# Designing an antibody Fv against a HicB-like antitoxin

The target is a HicB-like antitoxin domain-containing protein from Sphingomonadaceae.

Target sequence: MTHYIGVVHKDADSSYGIAFPDLPGCFSAGESLAELERNAIEALELFLDGEDVEAFPASDMTDIRAGLPEDDQGAMLMAVPFVRSGGRTVRVNFTVDAATLAAIDAAAKRRKLSRSAFLVSAAHNEMSGAH

Starting Fv, with VH and VL each numbered sequentially: VH: DVQLQESGPSLVKPSQTLSLTCSVTGDSKYLDYLSWIRKFPGNRLEYMGFVGKGDLAFYNPSLKSRISITRDTSKNQYYLDLNSVTTEDTATYYCANPYLNYWGQGTLVTVSA VL: DIVLTQSPATLSVTPGNSVSLSCRASQSGIGVIHWYQQKSHESPRLLIKYNKILESGIPSRFSGSGSGTDFTLSINSVETEDFGMYFCQQVYLYHTTFGGGTKLEIK

Modelled complex:
């Protein structure tokens, strides 16, 4: 189970916000710390959906704090778990003609999925008998 | 399938407030936050800011005194307000989530007397 | 604030040749670089995310590299469809900045 360190901030009368130094562009918010944590877990899942997680190594909390700009040194840090669906990701290769691959990629884009996520979803549907 | 479409005036007078709306259609659960980005004549891009869950907003420091980005989740709409505009605010304005590669078509706003 | 400097401002190339576009950050070790292409009358399009990850649907002739302050977008065997503007973008927490862009044009 991988934990990404989030930098938490809160304006005086506003929601809590969280951003992830190891995952630039991954943000979340919540009205309480408990809600923030739940929303942050979801944000990690959406951000990393269809991505090679090994491309996004998680830093430990000490390294995150040491690397924060001065303005952020007082921020609360939160370790947020990322739970891989279905277990360990492995890299596989297959051969397919170019026209079929283009159709696969077009279908994946319509569903806002990566090629890998689309193919896994399609395989699950076939294995469950959904046609 | 997320589609983004900007709407608002194409001409605004100096000192007025520029107000734009971004309408989101399709499966918006994949849209955690929405950004406004503008392109000036001369092809320079500027990231203006975003708003997202919990109405968390962040603004480019160069605009912070004049910008507001808000949303109405019941309408699936996001709003840009830019106060006290000048001719230097003439640009094509995009609503976007650039990391998910969702972009509106852009809308040209001209600021002139 | 981080400043991104792209060079050259304009790069003329004959189709079939390879090019490299430079993006230099004013500070090291902060954030990641994304690369966008924008053709005339189109919205920007994500090419490379997180320094080197090729976005789905982008041809493999595009690649990203670099670390620290120096980042590069490489295009092997430029095609006529590749001409247009290229922007780098640096992202750190809530802060994001675009570079000034490089225009890739036919020689």
């Amino acid at each position: 189970m991988t934990h990404y360190i989030g930098v938490v901030h809160k304006d005086a009368d506003s929601s809590y916000g969280i951003a992830f130094p190891d995952l630039p562009g991954c943000f979340s918010a919540g009205e309480s710390l408990a809600e923030l944590e739940r929303n942050a877990i979801e944000a990690l899942e959406l951000f990393l959906d269809g991505e090679d997680v090994e491309a996004f190594p998680a830093s430990d909390m000490t390294d995150i704090r040491a690397g924060l700009p001065e303005d952020d040194q007082g921020a609360m840090l939160m370790a947020v778990p990322f739970v891989r669906s279905g277990g360990r990701t492995v890299r596989v290769n297959f051969t397919v003609d170019a026209a079929t691959l283009a159709a696969i990629d077009a279908a994946a884009k319509r569903r806002k999925l990566s090629r890998s996520a689309f193919l896994v979803s399609a395989a699950h549907n076939e294995m469950s008998g959904a046609h | 399938d997320v589609q983004l479409q900007e709407s608002g005036p194409s001409l605004v007078k100096p000192s007025q407030t520029l107000s734009l709306t971004c309408s989101v259609t399709g499966d918006s659960k994949y849209l955690d936050y929405l950004s406004w980005i503008r392109k000036f004549p001369g092809n320079r891009l500027e990231y203006m800011g975003f708003v997202g869950k919990g109405d968390l907003a962040f603004y480019n420091p160069s605009l912070k005194s004049r910008i507001s980005i808000t949303r109405d989740t019941s309408k699936n709409q996001y709003y840009l307000d830019l106060n006290s505009v000048t001719t230097e605010d003439t640009a094509t304005y995009y609503c976007a989530n650039p990391y998910l590669n969702y972009w509106g078509q852009g809308t040209l706003v001209t600021v002139s007397a | 604030d981080i400043v991104l400097t792209q060079s050259p401002a304009t790069l003329s190339v004959t189709p079939g040749n390879s090019v490299s576009l430079s993006c230099r950050a004013s500070q090291s070790g902060i954030g990641v670089i994304h690369w966008y292409q924008q053709k005339s009358h189109e919205s920007p399009r994500l090419l490379i995310k997180y320094n080197k990850i090729l976005e789905s649907g982008i041809p493999s002739r595009f690649s990203g590299s670099g670390s620290g302050t120096d980042f590069t977008l490489s295009i092997n065997s430029v095609e006529t469809e590749d001409f247009g503007m290229y922007f780098c973008q640096q992202v750190y927490l809530y802060h994001t900045t675009f570079g000034g862009g490089t225009k890739l044009e036919i020689k």

All structures and binding changes here are computed predictions, not laboratory measurements.

## Around target Phe27 and Pro24

What does VH F58Y do in CDR-H2? The variant ranks about the same, so the starting design remains the running best. Neither ring makes steady contact with the target, leaving the added hydroxyl without an evident partner.

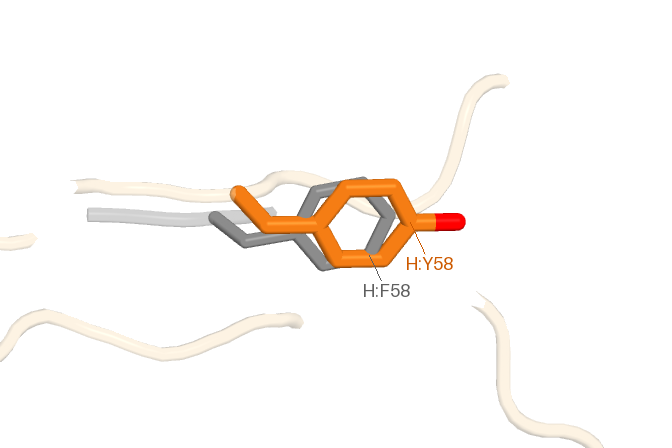
VH F58Y, with the old side chain gray and the new one orange; target residues, blue in other close-ups, are too distant to be drawn. Each close-up shows one of several predicted models, with close polar atoms joined by dashes; the discussion ignores those that don't recur across predictions.

How does VL Y94S fare in CDR-L3? It is expected to reduce affinity and is dropped. The tyrosine rests against target His9, Ala19 and Phe27, and hydrogen-bonds to His9 and the Ile18 backbone. Serine probably leaves this space unfilled, although the variant cannot be placed reliably on the target.

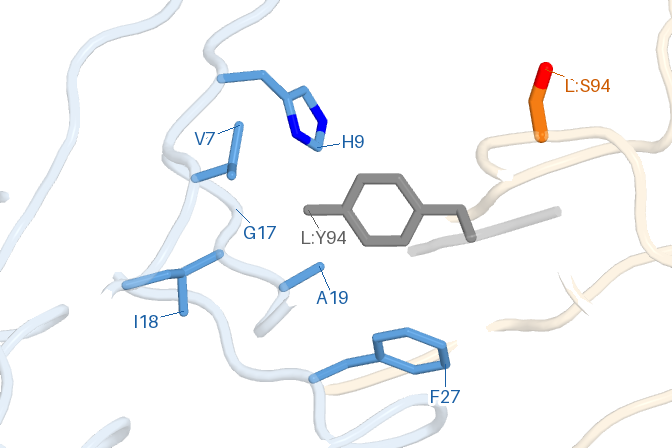
VL Y94S laid onto the earlier design's pose, near target His9, Ile18, Ala19 and Phe27.

What happens when VH G52F, VL I30F and VL Y94F come together? The variant ranks higher and becomes the running best. VH Phe52 covers target Phe27, Ser28 and Ala29, and VL Phe30 grazes target Pro21; neither position had steady contact before. VL Phe94 loses the tyrosine's hydrogen bonds but lies against target His9, Gly17, Ile18, Ala19 and Phe27. Extra aromatic packing plausibly helps, though no single substitution can be credited.

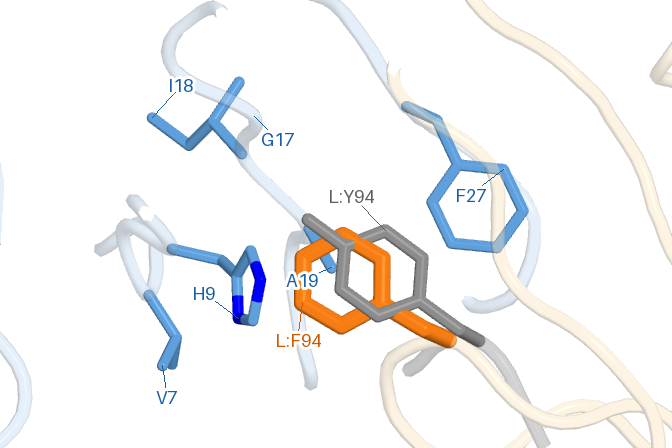
VL Y94F among target His9, Gly17, Ile18, Ala19 and Phe27.

Does VL V91T make a difference? It is expected to enhance affinity and is carried forward. Valine presses on target Pro24, whereas the similarly sized threonine only brushes Pro24, Gly25 and Phe27. A hydroxyl may suit the nearby loop backbone, but the contacts do not establish why.

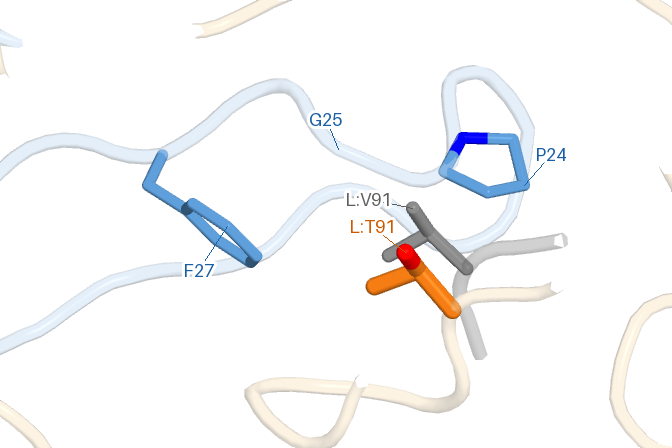
VL V91T beside target Pro24, Gly25 and Phe27.

What about VH D55G with VL V32L? This pair ranks higher, and both substitutions join the running best. VH position 55 has no steady contact either way, VL Leu32 meets target Pro24 as valine did, and VL Phe30 loses contact with that proline. These contacts leave the gain unexplained.

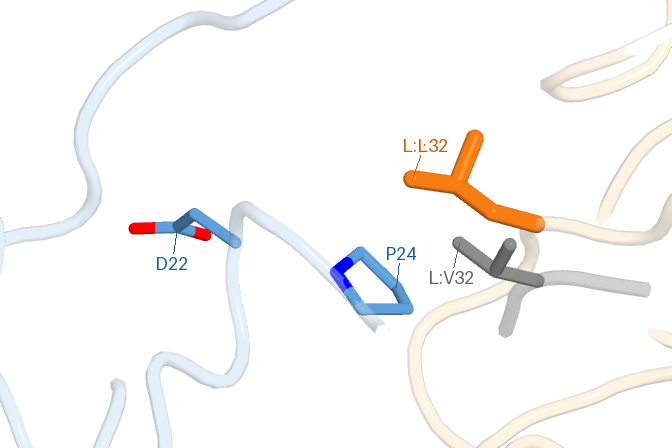
VL V32L next to target Asp22 and Pro24.

## CDR-L3 and the edges of the interface

Where does VL L93G rank? It falls far below the running best and is discarded. Leucine nestles against target Val7, Leu68 and Asp72, while glycine only skims Ala19, Pro21 and Phe27. The binder shifts, and VL Tyr92 loses its hydrogen bond to the target Gly67 backbone. New CDR-H2 contacts apparently cannot replace a hydrophobic anchor.

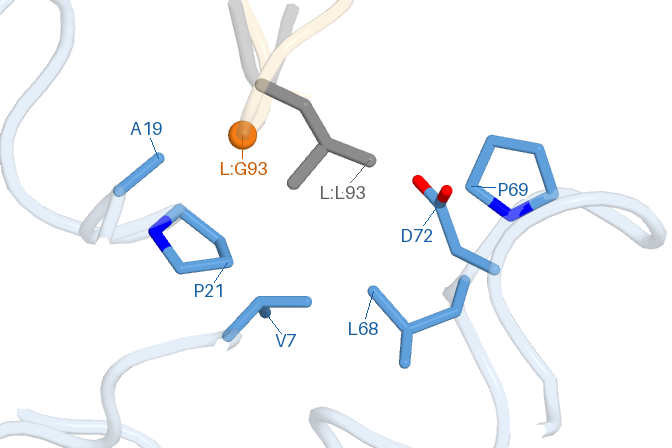
VL L93G with target Val7, Ala19, Pro21, Leu68, Pro69 and Asp72.

What follows from VH K29I plus VL K52S? Together they are expected to reduce affinity sharply, so neither stays. Neither lysine had steady target contact, nor does the serine. VH Ile29 just reaches target Leu46, while VH Tyr30 loses its packing there. That exchange may be costly, but the two substitutions' effects cannot be separated.

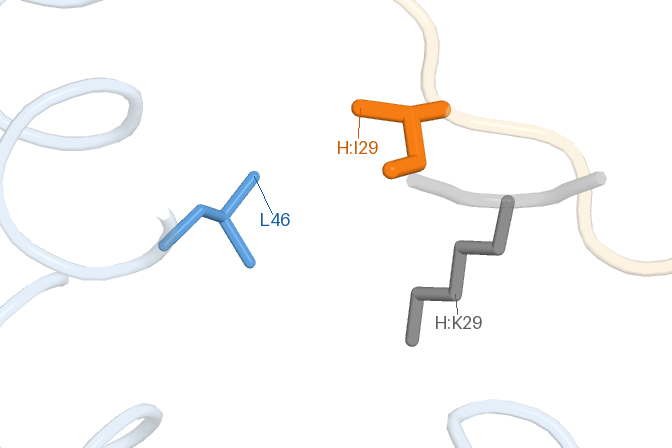
VH K29I near target Leu46.

How do VH F52L, VH F58Y and VL F94P perform together? They rank far lower and are set aside. In a shifted pose, VH Leu52 meets target Ala29 and Asn39, giving up Phe27 and Ser28. The ring at VH 58 moves from target His9 to Tyr16, Gly17 and Ala29. VL Pro94 keeps the phenylalanine's partners, but the salt bridge from VL Lys49 to target Glu51 breaks. Since VH F58Y alone was neutral in the starting design, the two lost rings are the likelier cause.

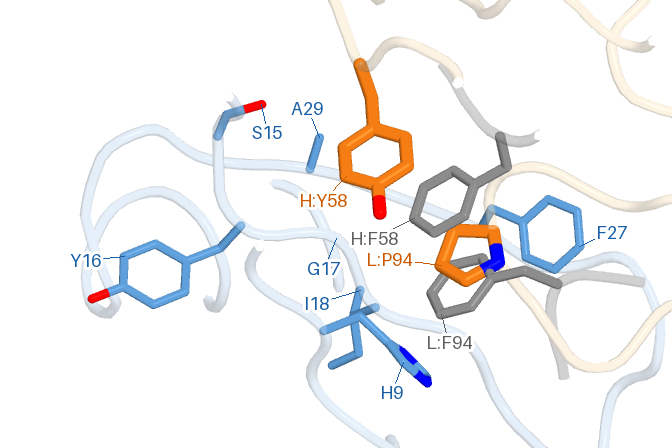
VL F94P and VH F58Y with target His9, Tyr16, Gly17, Phe27 and Ala29.

What does VL F94S do in this background? A large reduction in affinity is expected, so phenylalanine stays. Its ring spans target His9, Gly17, Ile18, Ala19 and Phe27, while serine again yields no dependable binding arrangement. Both serine variants suggest that these strands need a broad side chain against them.

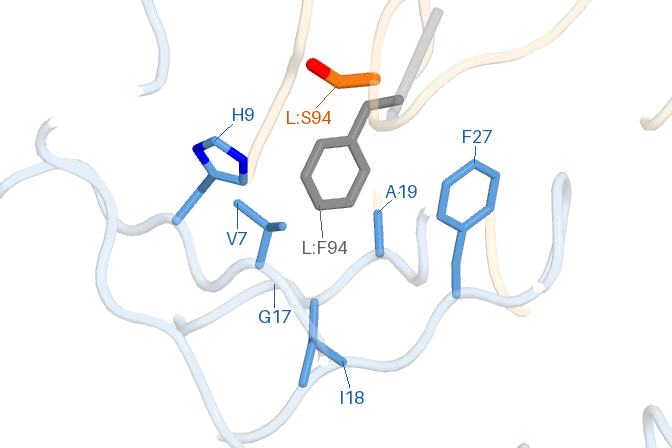
VL F94S facing target His9, Gly17, Ile18, Ala19 and Phe27.

## The VH side of the interface

What comes of combining VH D32A, VH F52Q and VL L32T? The variant ranks far lower, leaving the running best unchanged. VH Gln52 retains target Ala29 but loses Phe27 and Ser28. VH position 32 still lacks steady contact, and VL position 32 still meets target Pro24. Lost aromatic packing is a plausible cause, though it is not isolated here.

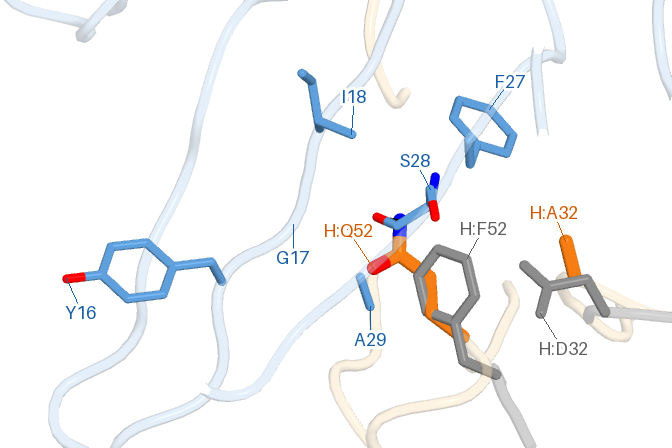
VH F52Q and VH D32A with target Phe27, Ser28 and Ala29.

And VH D32K on its own? This substitution is expected to enhance affinity and enters the running best. Aspartate had no steady partner, whereas lysine lies against Glu42 on a target helix and forms a salt bridge. Its longer reach and opposite charge probably explain the gain. VH Tyr30, Tyr33 and Tyr99 also pick up contacts with target Asp49, Gly25 and Pro24, respectively.

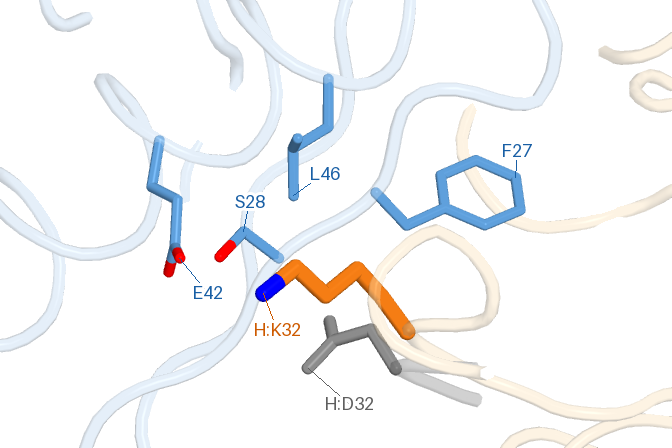
VH D32K near target Phe27, Ser28, Glu42 and Leu46.

How does the design respond to VH F50L? It ranks far lower, and phenylalanine is retained. Both side chains touch target Phe27, but with leucine, VH Tyr30, Tyr33 and Leu100 lose their packing against target Asp49, Gly25 and Phe47, respectively. The flat ring may seat the surrounding loops better.

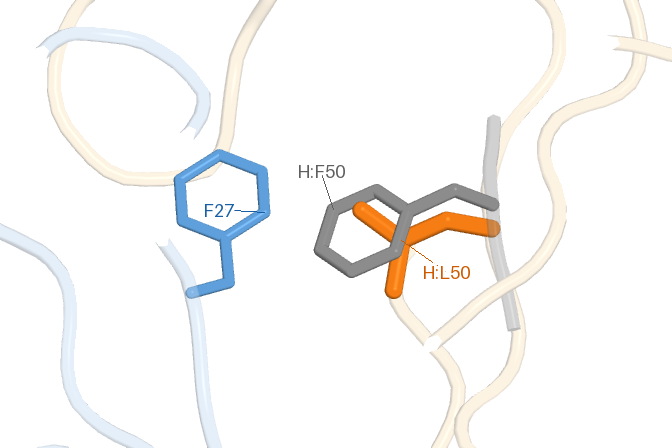
VH F50L beside target Phe27.

## The VL side of the interface

What is the effect of VL L93P? It is expected to reduce affinity greatly and is rejected. Leucine reaches target Val7, Leu68, Pro69 and Asp72; proline keeps only Pro69. Its side chain folds back onto the backbone and is probably too compact to fill this site.

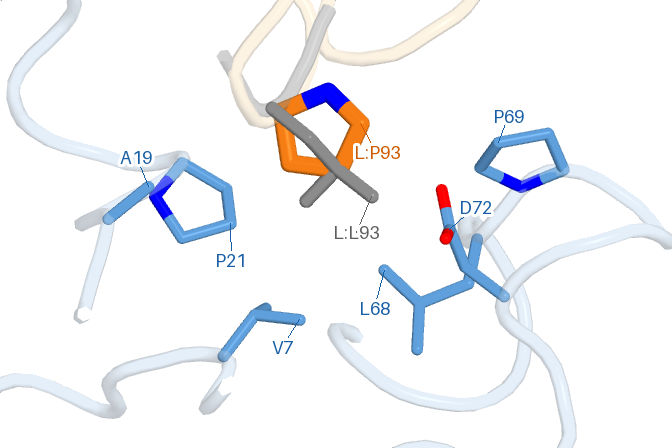
VL L93P with target Val7, Leu68, Pro69 and Asp72.

How does VL T91L compare with the running best? It ranks lower, so threonine remains. Both residues contact target Pro24 and Phe27, but nearby VL Leu93 loses target Pro69 and Asp72. The extra bulk may nudge CDR-L3 out of place.

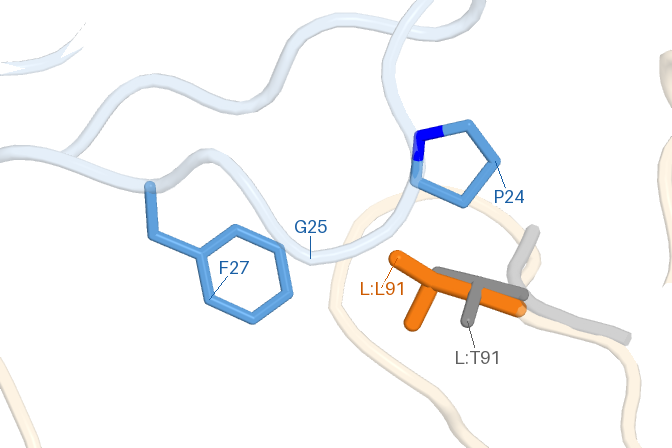
VL T91L beside target Pro24, Gly25 and Phe27.

What does VL L93R bring? The variant ranks far lower and is not kept. Arginine retains target Val7, forms a salt bridge with Asp72 and hydrogen-bonds to the Val8 backbone, but gives up Leu68 and Pro69. VL Tyr92 also loses its bond to target Gly67. The new polar contacts seem not to repay the lost hydrophobic fit.

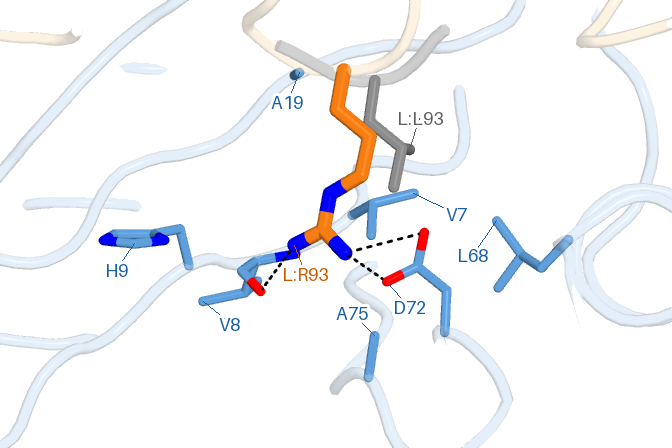
VL L93R among target Val7, Val8, Leu68 and Asp72.

How does VL L32F turn out? It is expected to reduce affinity, so leucine stays. The ring keeps target Pro24 and trades Asp22 for Phe56. Across the interface, VH Tyr99 loses target Pro24 and Gly25, and VH Lys32 loses its packing against target Glu42, suggesting that the larger residue disturbs the overall fit.

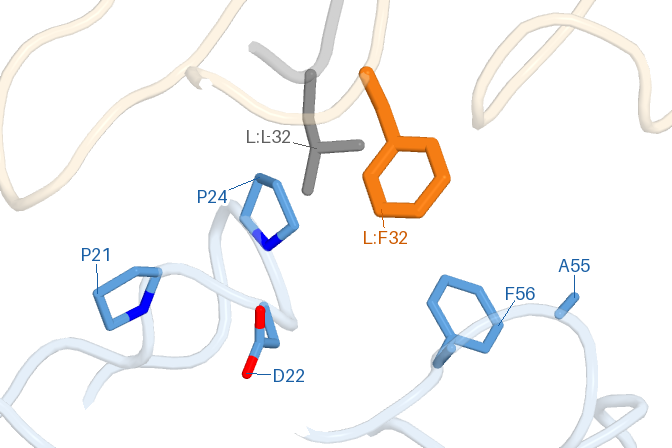
VL L32F near target Asp22, Pro24 and Phe56.

## The whole interface

The overall best design carries VH D32K, G52F and D55G with VL I30F, V32L, V91T and Y94F. It ranks far higher than the start, and its interface is predicted with confidence.

Final sequence: VH: DVQLQESGPSLVKPSQTLSLTCSVTGDSKYLKYLSWIRKFPGNRLEYMGFVFKGGLAFYNPSLKSRISITRDTSKNQYYLDLNSVTTEDTATYYCANPYLNYWGQGTLVTVSA VL: DIVLTQSPATLSVTPGNSVSLSCRASQSGFGLIHWYQQKSHESPRLLIKYNKILESGIPSRFSGSGSGTDFTLSINSVETEDFGMYFCQQTYLFHTTFGGGTKLEIK

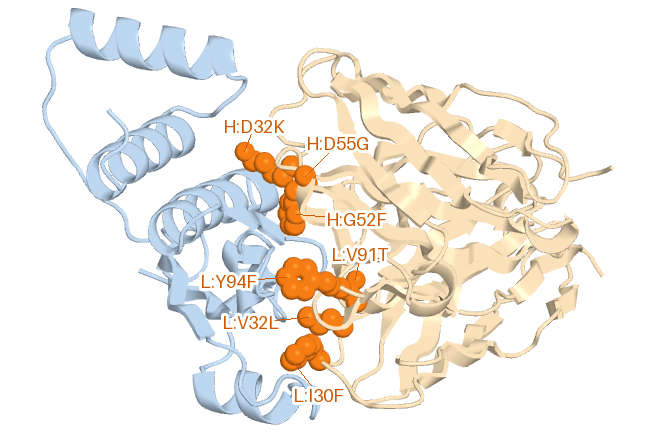
The final complex, with the target pale blue, the binder pale orange and side chains that differ from the start as orange spheres.

The predictions favor aromatic rings around target Phe27: phenylalanine at VH 50, at VL 94 and, on evidence from combined substitutions only, at VH 52. They also favor leucine at VL 93 against target Val7, Leu68 and Pro69, and lysine at VH 32 opposite target Glu42. Beside target Pro24, moderate size does best, with threonine at VL 91 and leucine at VL 32.

The predictions argue against removing those rings, adding bulk beside target Pro24, or replacing VL Leu93 with glycine, proline or arginine. A new salt bridge appears most useful where it adds to the hydrophobic packing without displacing it.